Engineer: Our antibody Fv covers a patch of strands and neighboring loops on a Pseudomonas pilin, a type 1 fimbria component protein.

The target: MKKSVLSLAVLMTLATANAMAATTDLTVTGTITPAACTPTLSNGGLVEYGSLSLTELEETSIGYKLPAKSLNLSIECSAPATFALITNDNRRDSSPANAWLFGLGNHLDQAIGYFGMTMDHENTIVDGAPGTHLASEDAGNTWTNIMDGILQDAGRTPDYRAAFSSTGSSVGPAPASSVNVIMDIRGSINKGLTLNGAMELDGSATIEVVYL

The starting design: VH: QVQLQQSDAELVKPGASVKISCKASGYNNTFAQFHWVKQKPEQGLEWIGYINPFLDITKYNEKFKGKATLTADKSSSTAYMQLNSLTSEDSAVYFCKMERPHYWGQGTTLTVSS VL: DIVMTQSQKFMSTSLGNRVSVTCKASQNVKNVEAWFQQKPGQSPKTLIYSQKTLASGVPDRFTGSGSGTDFTLTINNVQSEDLAEYFCQQGDPGGLTFGGGTKLEIK

Predicted starting complex, target first:
Amino acid sequence: MKKSVLSLAVLMTLATANAMAATTDLTVTGTITPAACTPTLSNGGLVEYGSLSLTELEETSIGYKLPAKSLNLSIECSAPATFALITNDNRRDSSPANAWLFGLGNHLDQAIGYFGMTMDHENTIVDGAPGTHLASEDAGNTWTNIMDGILQDAGRTPDYRAAFSSTGSSVGPAPASSVNVIMDIRGSINKGLTLNGAMELDGSATIEVVYL
Amino acid sequence: QVQLQQSDAELVKPGASVKISCKASGYNNTFAQFHWVKQKPEQGLEWIGYINPFLDITKYNEKFKGKATLTADKSSSTAYMQLNSLTSEDSAVYFCKMERPHYWGQGTTLTVSS
Amino acid sequence: DIVMTQSQKFMSTSLGNRVSVTCKASQNVKNVEAWFQQKPGQSPKTLIYSQKTLASGVPDRFTGSGSGTDFTLTINNVQSEDLAEYFCQQGDPGGLTFGGGTKLEIK
Repeated sequence: MKKSVLSLAVLMTLATANAMAATTDLTVTGTITPAACTPTLSNGGLVEYGSLSLTELEETSIGYKLPAKSLNLSIECSAPATFALITNDNRRDSSPANAWLFGLGNHLDQAIGYFGMTMDHENTIVDGAPGTHLASEDAGNTWTNIMDGILQDAGRTPDYRAAFSSTGSSVGPAPASSVNVIMDIRGSINKGLTLNGAMELDGSATIEVVYL
Repeated sequence: QVQLQQSDAELVKPGASVKISCKASGYNNTFAQFHWVKQKPEQGLEWIGYINPFLDITKYNEKFKGKATLTADKSSSTAYMQLNSLTSEDSAVYFCKMERPHYWGQGTTLTVSS
Repeated sequence: DIVMTQSQKFMSTSLGNRVSVTCKASQNVKNVEAWFQQKPGQSPKTLIYSQKTLASGVPDRFTGSGSGTDFTLTINNVQSEDLAEYFCQQGDPGGLTFGGGTKLEIK
């Protein structure tokens, strides 16, 4: 059997023709690789604040601090693979210009605020052993340990890569089959918002595994 | 070009407090962490802690808890370190430092003299 | 805490020689993140980051190497301006630690 390098992709969308259409197209696409890594977030990737009043939040010089939240990120591979993460802010138009601050959406055409995603090294496990966080700012050519495992928006820093290592080498991530980490979410609501009713937080980011 | 500009040297009495500033300029995309480092004359470097002012994260070297307090003003891109209950052992040059990118401030000399 | 040890506090060499500054970690570290040069009366200057990547404006006669517990900064073709103290840094997420420094003297 010839080896081919393909990535497993989630089936994206089914296009549905409307009205008089009795048919719809189903598309199957993807890439098959020697290894497939699947990222999974706890709670279906949902960070839920329920109902909060601004008077319940700690005021800062630029906003109102949201309570910290956490999700578990698990990356499981069918075979050892060398990979990194790319993150995209799906609400970038509402974020500050900083690459590591993600948007919370808009309320009456005003940006609601921002959130950031960091990963605690003390709860990072790579192949069953304690792990660390690496970052590349040049698309994986060079790597630096980072203390906070911070994720950045690829729309602002397209060459940023986040990775994991159990070997402690800054030359890059080694092949790994399993990563388990606690991801911390921290954010702030902007000051000066028009409060003519409830605001709905609408933060959204996509985390993608890329092979190196 | 990123630059870290620290406040001027300080001469203070034992028991006093001092607040050293570090202003970042020259870009807006990588101010994730401000680190503080102590260097006594003819000695090595000692990490004090860091602050990420946008995510409200601070971390201290346990040795400096209670001695140092890290704060920041997000709107002016300025980090601060307050040192309390000063003794002669606190006389040193204090640096602010960035990890991404790797830049150092020029240092602030603190002299604690009776 | 991870202790970084530079066992040679002083080193002497002649112009044009090759020297190696060593740094040993108290346990396996993920990396030696950086090497710094500090000239008398100045702030530290980054020479090497990400274990072996040269900082902007640093001559290629400086190289970084090593793994596990043993790390080395090599200076080829030593020049008079290399009179300085050299420090290693590890960037473990638990906190930064620095080597004690190695002063390079040039005969």

What does that surface offer?

Analyst: VH meets hydrophobic Ile62, Trp100, Leu101 and Met147, alongside charged Asp148 and Arg186. VL covers a more polar area around Thr144, Asn145 and Ser170. Binder residues carry VH or VL, numbered sequentially along each chain; the others belong to the pilin. All structures here, and every gain, loss or lack of change, are computed estimates rather than measurements.

Engineer: Take VH Phe54Leu with VH Leu55Tyr, in CDR-H2. The phenylalanine rests against Ile62, Trp100 and Leu101, with a backbone hydrogen bond to Tyr114; the leucine lies on Gly116.

Analyst: Predicted binding is much weaker, and the mutant has no reliable placement. Shrinking one hydrophobic side chain while enlarging its neighbor may spoil the fit.

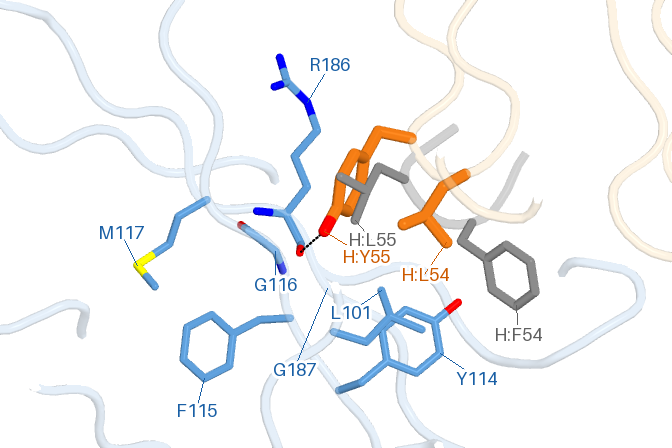
VH Phe54Leu and VH Leu55Tyr near Leu101, Tyr114 and Gly116, with old side chains gray, new ones orange and target residues blue. Here and below, any dashes link polar atoms that lie close in one sampled model; some don't hold up in repeat predictions, and the text doesn't count them.

Engineer: What about VH Ile57Val, VH Arg100Tyr and VL Gln51His? The isoleucine contacts Arg186, the arginine grazes Glu137, Asn145 and Ile146, and the glutamine hydrogen-bonds to Ser170.

Analyst: The combination is predicted to be deleterious. The valine still reaches Arg186, the tyrosine bonds to Glu137's backbone, and the histidine trades Ser170 for Val171. Removing a positive charge near Glu137 could outweigh salt bridges gained elsewhere.

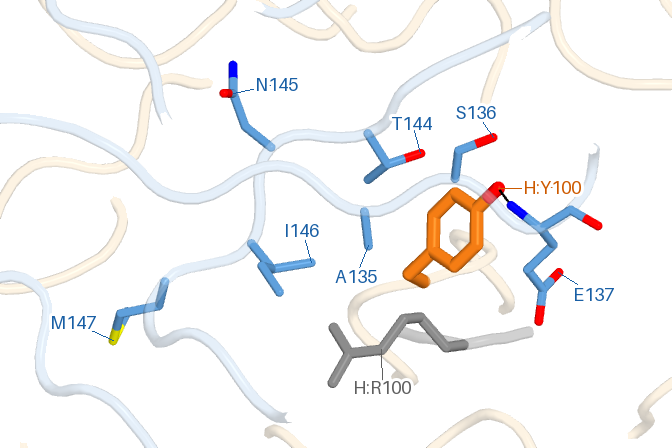
VH Arg100Tyr beside Glu137 and Thr144.

Engineer: And VL Asp92Val with VL Gly94Ser, in CDR-L3? The old residues only brush Met147 and His121, respectively.

Analyst: The modelled interaction gets stronger, so this becomes the parent sequence. Both new residues lightly touch Met147. The binder shifts, adding a salt bridge from VH Lys59 to Asp120 and a hydrogen bond from VH Asp73 to Ser61. Shedding a charge beside hydrophobic Met147 may help, though neither edit is tested alone.

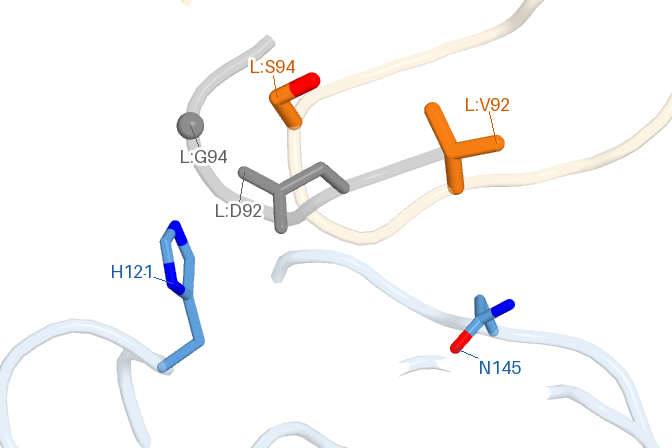
VL Asp92Val and VL Gly94Ser near His121 and Asn145.

Engineer: From that parent, consider VH Phe31Ser, VH Ile57Tyr and VL Pro93Arg. The phenylalanine skims Trp100, the isoleucine sits against Thr118 and Arg186, and the proline against Thr132 and Asn145.

Analyst: This mutant underperforms in silico. The tyrosine swaps Thr118 for Asp148. The arginine bonds to the backbones of His121 and Gly131 but leaves Asn145, and VL Asn28 loses its bond to Ser169. The proline may have been holding CDR-L3 in a useful shape.

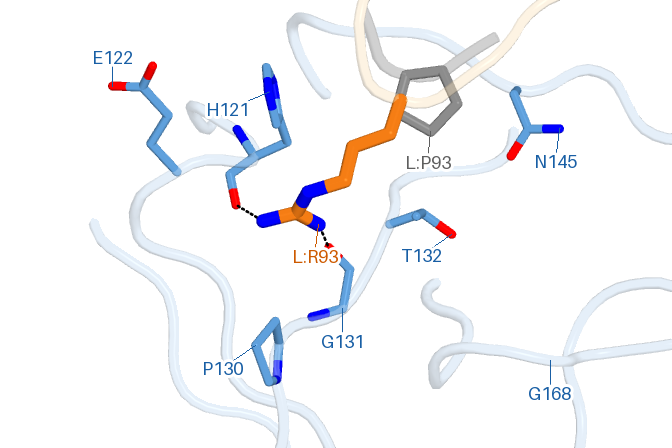
VL Pro93Arg among His121, Gly131, Thr132 and Asn145.

Engineer: How do VH Asn28Asp, VH Phe31Leu and VL Pro93Ile fare? The first two residues graze Asn98 and Trp100, respectively, while the proline lies on Thr132 and Asn145.

Analyst: They are computed to be highly unfavorable. The aspartate finds no lasting partner, the leucine still skims Trp100, and the isoleucine keeps only Thr132. The binder moves, breaking the bond from VH Gln33 to Asp148. Hydrophobicity alone may not replace the proline's ring.

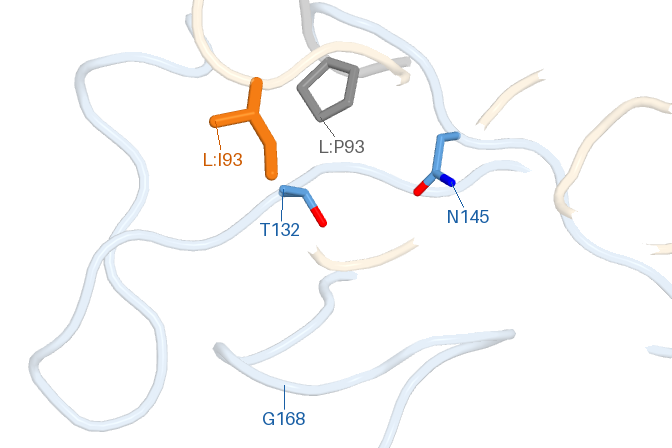
VL Pro93Ile near Thr132 and Asn145.

Engineer: Suppose we pair VH Asn29Arg with VL Pro93Lys. The asparagine is at the fringe of Ala97 and Asn98, and the proline contacts Thr132 and Asn145.

Analyst: Predicted binding falls sharply. The arginine makes only glancing contacts, including one with Arg156, and the lysine reaches His121 but gives up Asn145. Neither forms a salt bridge, so these long, charged chains may bring little to offset their cost.

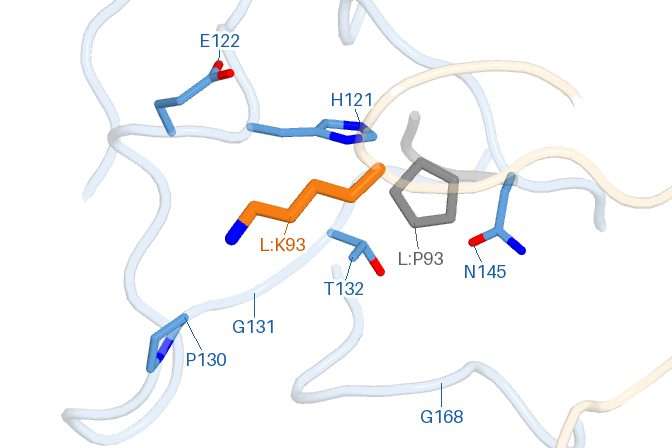
VL Pro93Lys near His121, Thr132 and Asn145.

Engineer: What happens with VH Asn52His and VL Pro93Arg? The asparagine lightly touches Trp100 and Ile150; the proline rests on Thr132 and Asn145.

Analyst: The modelled interaction gets far weaker. The histidine brushes only Ile150, while the arginine lies along His121, Pro130 and Thr132. The binder shifts, and VL Gly91 loses its backbone bond to Asn145, which suggests a disturbed CDR-L3.

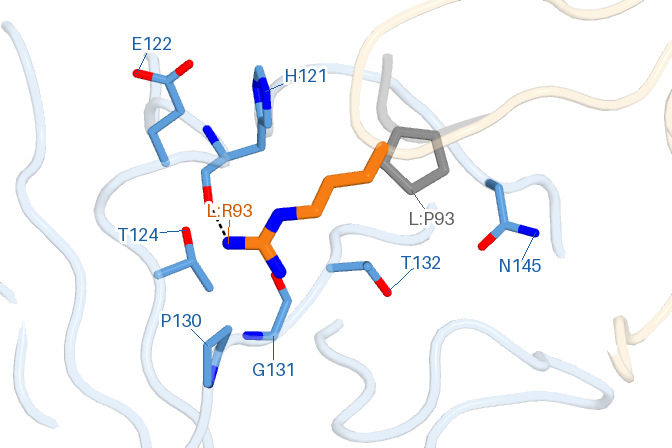
VL Pro93Arg beside His121, Pro130 and Thr132.

Engineer: Take VH Asn29Ser with VH Arg100Gln. The asparagine skirts Ala97 and Asn98, and in this parent the CDR-H3 arginine forms a salt bridge with Glu137.

Analyst: The pair is predicted to be strongly deleterious. The serine stays peripheral, and the glutamine hydrogen-bonds to Glu137, but the binder slips from its bonds to Asp148 and Ser61. As with the tyrosine earlier, a neutral group seems a poor substitute for the charge.

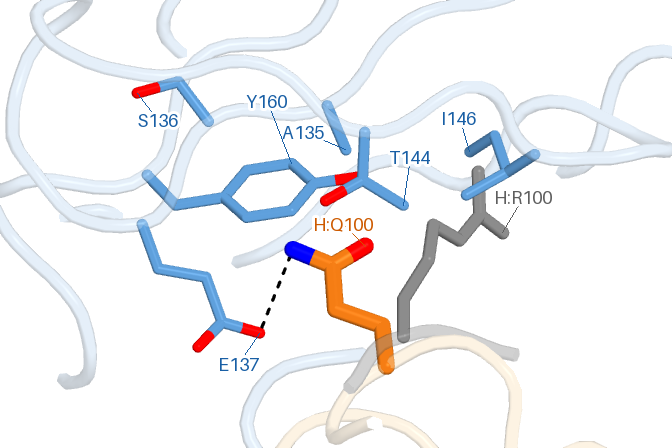
VH Arg100Gln near Glu137, with the old binder laid onto the new pose.

Engineer: And just VH Phe31Ser with VH Ile57Tyr? The phenylalanine grazes Trp100, and the isoleucine contacts Thr118 and Arg186.

Analyst: Predicted binding is weaker. The serine still grazes Trp100, while the tyrosine keeps both partners and adds a hydrogen bond to Asp148. The contacts don't explain this loss, but it shows that the pair is unfavorable even with VL Pro93 intact.

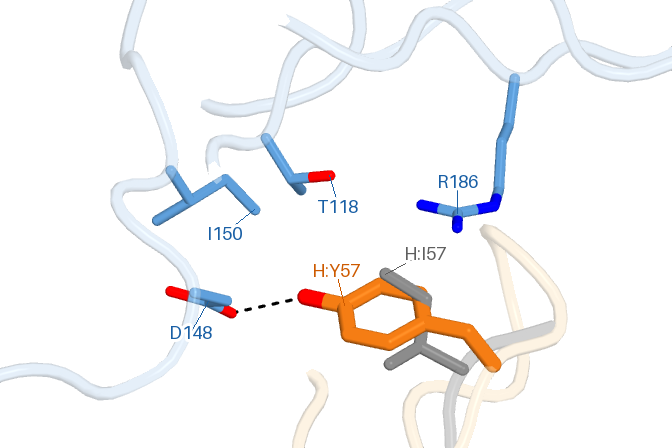
VH Ile57Tyr among Thr118, Asp148 and Arg186.

Engineer: Consider VH Leu55Ile with VL Pro93Arg. The leucine nestles against Leu101, Gly116 and Arg186, the proline against Thr132 and Asn145.

Analyst: The mutant underperforms badly in silico, with no trustworthy binding arrangement. Isoleucine branches closer to the backbone than leucine and may fit poorly over Gly116, though the proline edit could also be responsible.

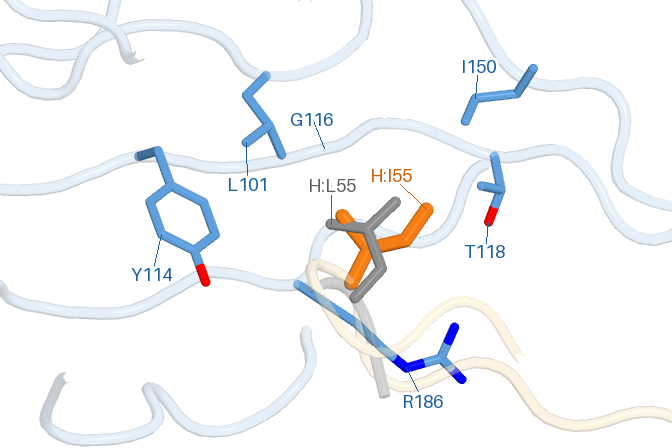
VH Leu55Ile near Leu101, Gly116 and Arg186.

Engineer: What about VH Ile57Tyr with VL Pro93Arg, replacing the residues that touch Thr118 and Arg186, and Thr132 and Asn145?

Analyst: That is computed to be very unfavorable. The tyrosine leaves Thr118, the arginine leaves Asn145, and the shifted binder separates VH Leu55 from Leu101. The same edits cost less when VH Phe31Ser accompanies them, so that serine may soften the damage.

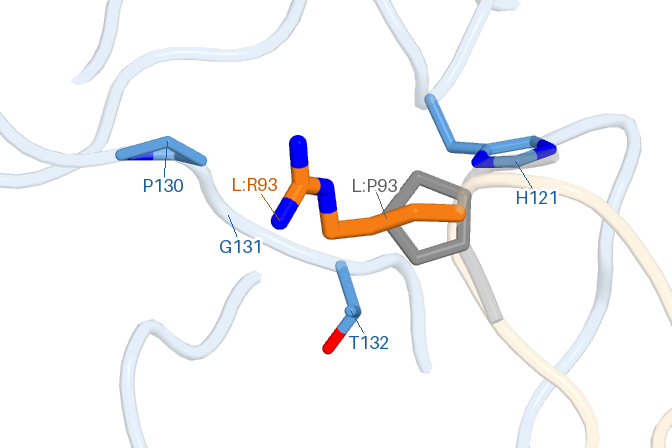
VL Pro93Arg near His121, Pro130 and Thr132, with the old binder laid onto the new pose.

Engineer: How about VH Phe54Trp and VL Glu33Leu? The phenylalanine contacts Ile62, Leu101 and Tyr114, and the glutamate lies against Thr144.

Analyst: Predicted binding is far weaker. The tryptophan keeps those partners and adds Trp100, but the leucine has no stable contact. The binder shifts, losing the Asp120 salt bridge and bringing VH Asp56 near like-charged Glu58. Either the larger ring or the missing polar group could be the cause.

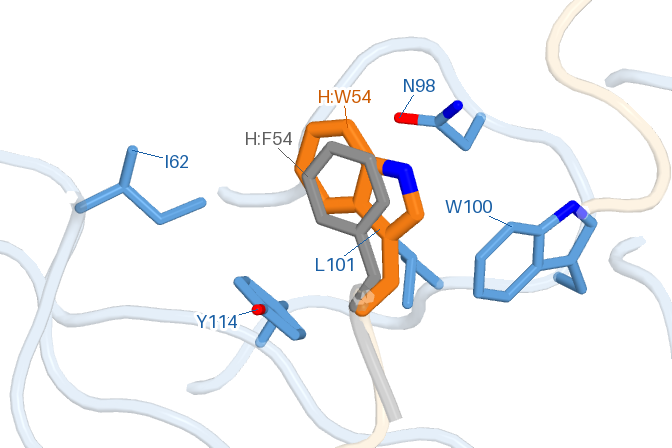
VH Phe54Trp among Ile62, Trp100, Leu101 and Tyr114.

Engineer: Take VH Phe31Ser, VH Asn52His and VL Lys30Gly. The first two residues skim Trp100, the asparagine also Ile150. The CDR-L1 lysine touches Thr142 and Val171 and bonds backbone to backbone with Ser170.

Analyst: This mutant outperforms in silico and is carried forward as the parent sequence. The serine hydrogen-bonds to Asn98, and the histidine's contacts stay light. The glycine only brushes Val171, but neighboring VL Val29 gains backbone bonds to Ser170 and Val171. Glycine's flexibility may let the loop settle there, although the credit belongs to all three edits together.

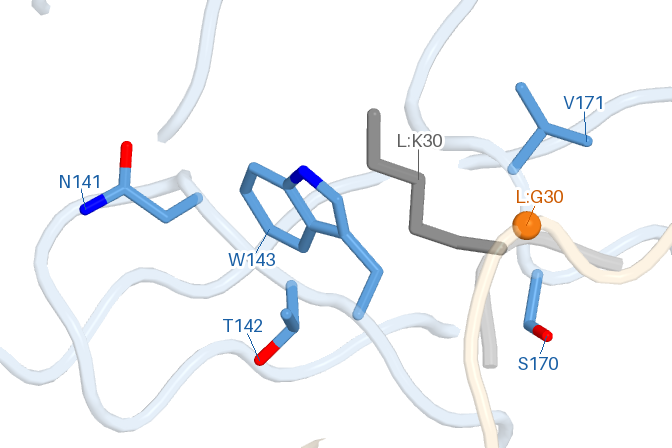
VL Lys30Gly near Thr142, Ser170 and Val171.

Engineer: On that parent, what of VH Tyr50Ser, VL Gln27Glu and VL Ser94Asp? The tyrosine covers Met147 and bonds to Asp148, the glutamine grazes Thr167 through Ser169, and the serine grazes Met147.

Analyst: The modelled interaction weakens greatly. The new serine scarcely reaches Met147, the glutamate has no consistent partner, and the aspartate sits near Glu122. Lost aromatic packing and repulsion between acids are both plausible reasons.

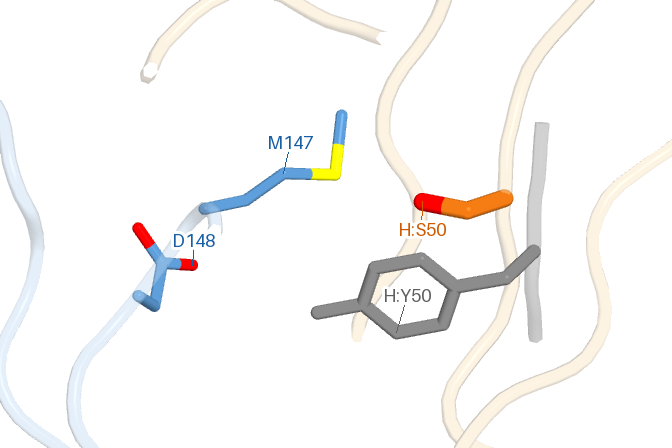
VH Tyr50Ser beside Met147 and Asp148.

Engineer: And VH Ile57Arg, VH Lys59Tyr and VL Pro93Thr? The isoleucine contacts Thr118 and Arg186, the lysine pairs with Asp120 and touches Met147, and the proline meets Thr132 and Asn145.

Analyst: They are predicted to be severely deleterious. The arginine forms salt bridges with Asp120, Asp148 and Asp184, yet sits close to positive Arg186. The tyrosine bonds to Glu122, and the threonine merely brushes His121. The new bridges apparently cannot repay the lost packing, including that of VH Leu55 on Leu101.

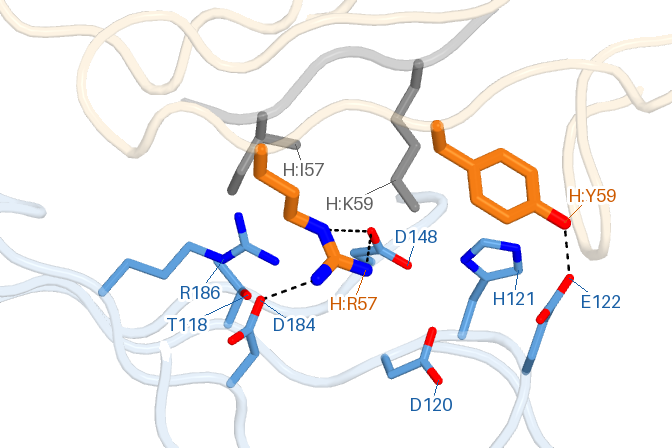
VH Ile57Arg and VH Lys59Tyr near Asp120, Glu122, Asp148, Asp184 and Arg186.

Engineer: Consider VH Ile57Tyr with VL Val32Ala. The isoleucine rests on Thr118 and Arg186, while the valine has no regular target contact.

Analyst: Predicted binding drops steeply. The alanine reaches Asn145, but the tyrosine keeps only Arg186, and the displaced binder loses contact with Leu101 through VH Leu55 and with Ser169 through VL Asn28. The valine may support its loop from within, or the tyrosine may be too bulky.

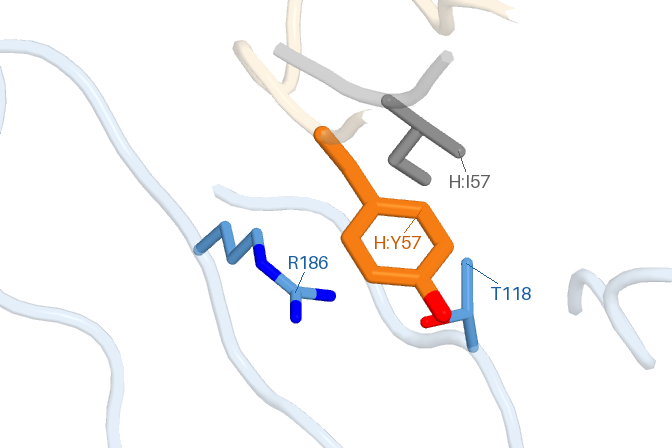
VH Ile57Tyr beside Thr118 and Arg186.

Engineer: What about VL Val32Ala with VL Pro93Arg? The valine makes no lasting contact, and the proline lies on Thr132 and Asn145.

Analyst: The pair is computed to be unfavorable. The alanine touches Asn145, and the arginine turns to His121 and Gly131's backbone. As the binder shifts, VH Trp47 and VH Tyr50 both leave Met147, so changes in VL seem able to loosen VH's packing.

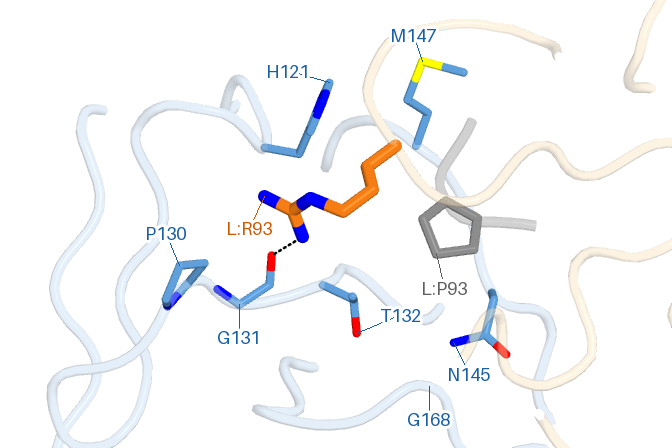
VL Pro93Arg near His121, Gly131 and Thr132.

Engineer: Which design comes out best overall?

Analyst: The one carrying VH Phe31Ser, VH Asn52His, VL Lys30Gly, VL Asp92Val and VL Gly94Ser. Its predicted binding is far stronger than the starting design's, and its interface is modelled with confidence.

Its sequence: VH: QVQLQQSDAELVKPGASVKISCKASGYNNTSAQFHWVKQKPEQGLEWIGYIHPFLDITKYNEKFKGKATLTADKSSSTAYMQLNSLTSEDSAVYFCKMERPHYWGQGTTLTVSS VL: DIVMTQSQKFMSTSLGNRVSVTCKASQNVGNVEAWFQQKPGQSPKTLIYSQKTLASGVPDRFTGSGSGTDFTLTINNVQSEDLAEYFCQQGVPSGLTFGGGTKLEIK

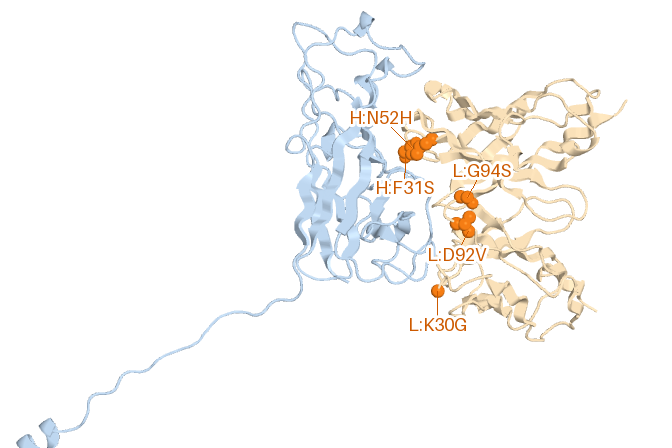
The whole final complex, target pale blue and binder pale orange, with side chains that differ from the start as orange spheres.

Engineer: So what does this pilin want from a binder?

Analyst: The predictions favor a closely fitted hydrophobic CDR-H2: VH Phe54 against Ile62, Leu101 and Tyr114, VH Leu55 over Gly116, and VH Ile57 on Thr118 and Arg186. They favor aromatic cover for Met147 from VH Trp47 and VH Tyr50, hydrogen bonds to Asp148 from that tyrosine and VH Gln33, and positive charges at VH Lys59 and VH Arg100 facing Asp120 and Glu137.

At the edges, small residues do well: VH Ser31 bonds to Asn98, and VL Gly30 accompanies backbone bonding from CDR-L1 to Ser169 through Val171. Polar VL Glu33 suits Thr144, and compact, rigid VL Pro93 suits Thr132 and Asn145.

Because the edits come in groups, individual preferences remain inferences. Still, the predictions argue against replacing that proline, reshaping the CDR-H2 hydrophobic residues, neutralizing either positive charge, or placing an acid near Glu122. Extra hydrogen bonds and salt bridges seem worth little when existing packing is lost to make them.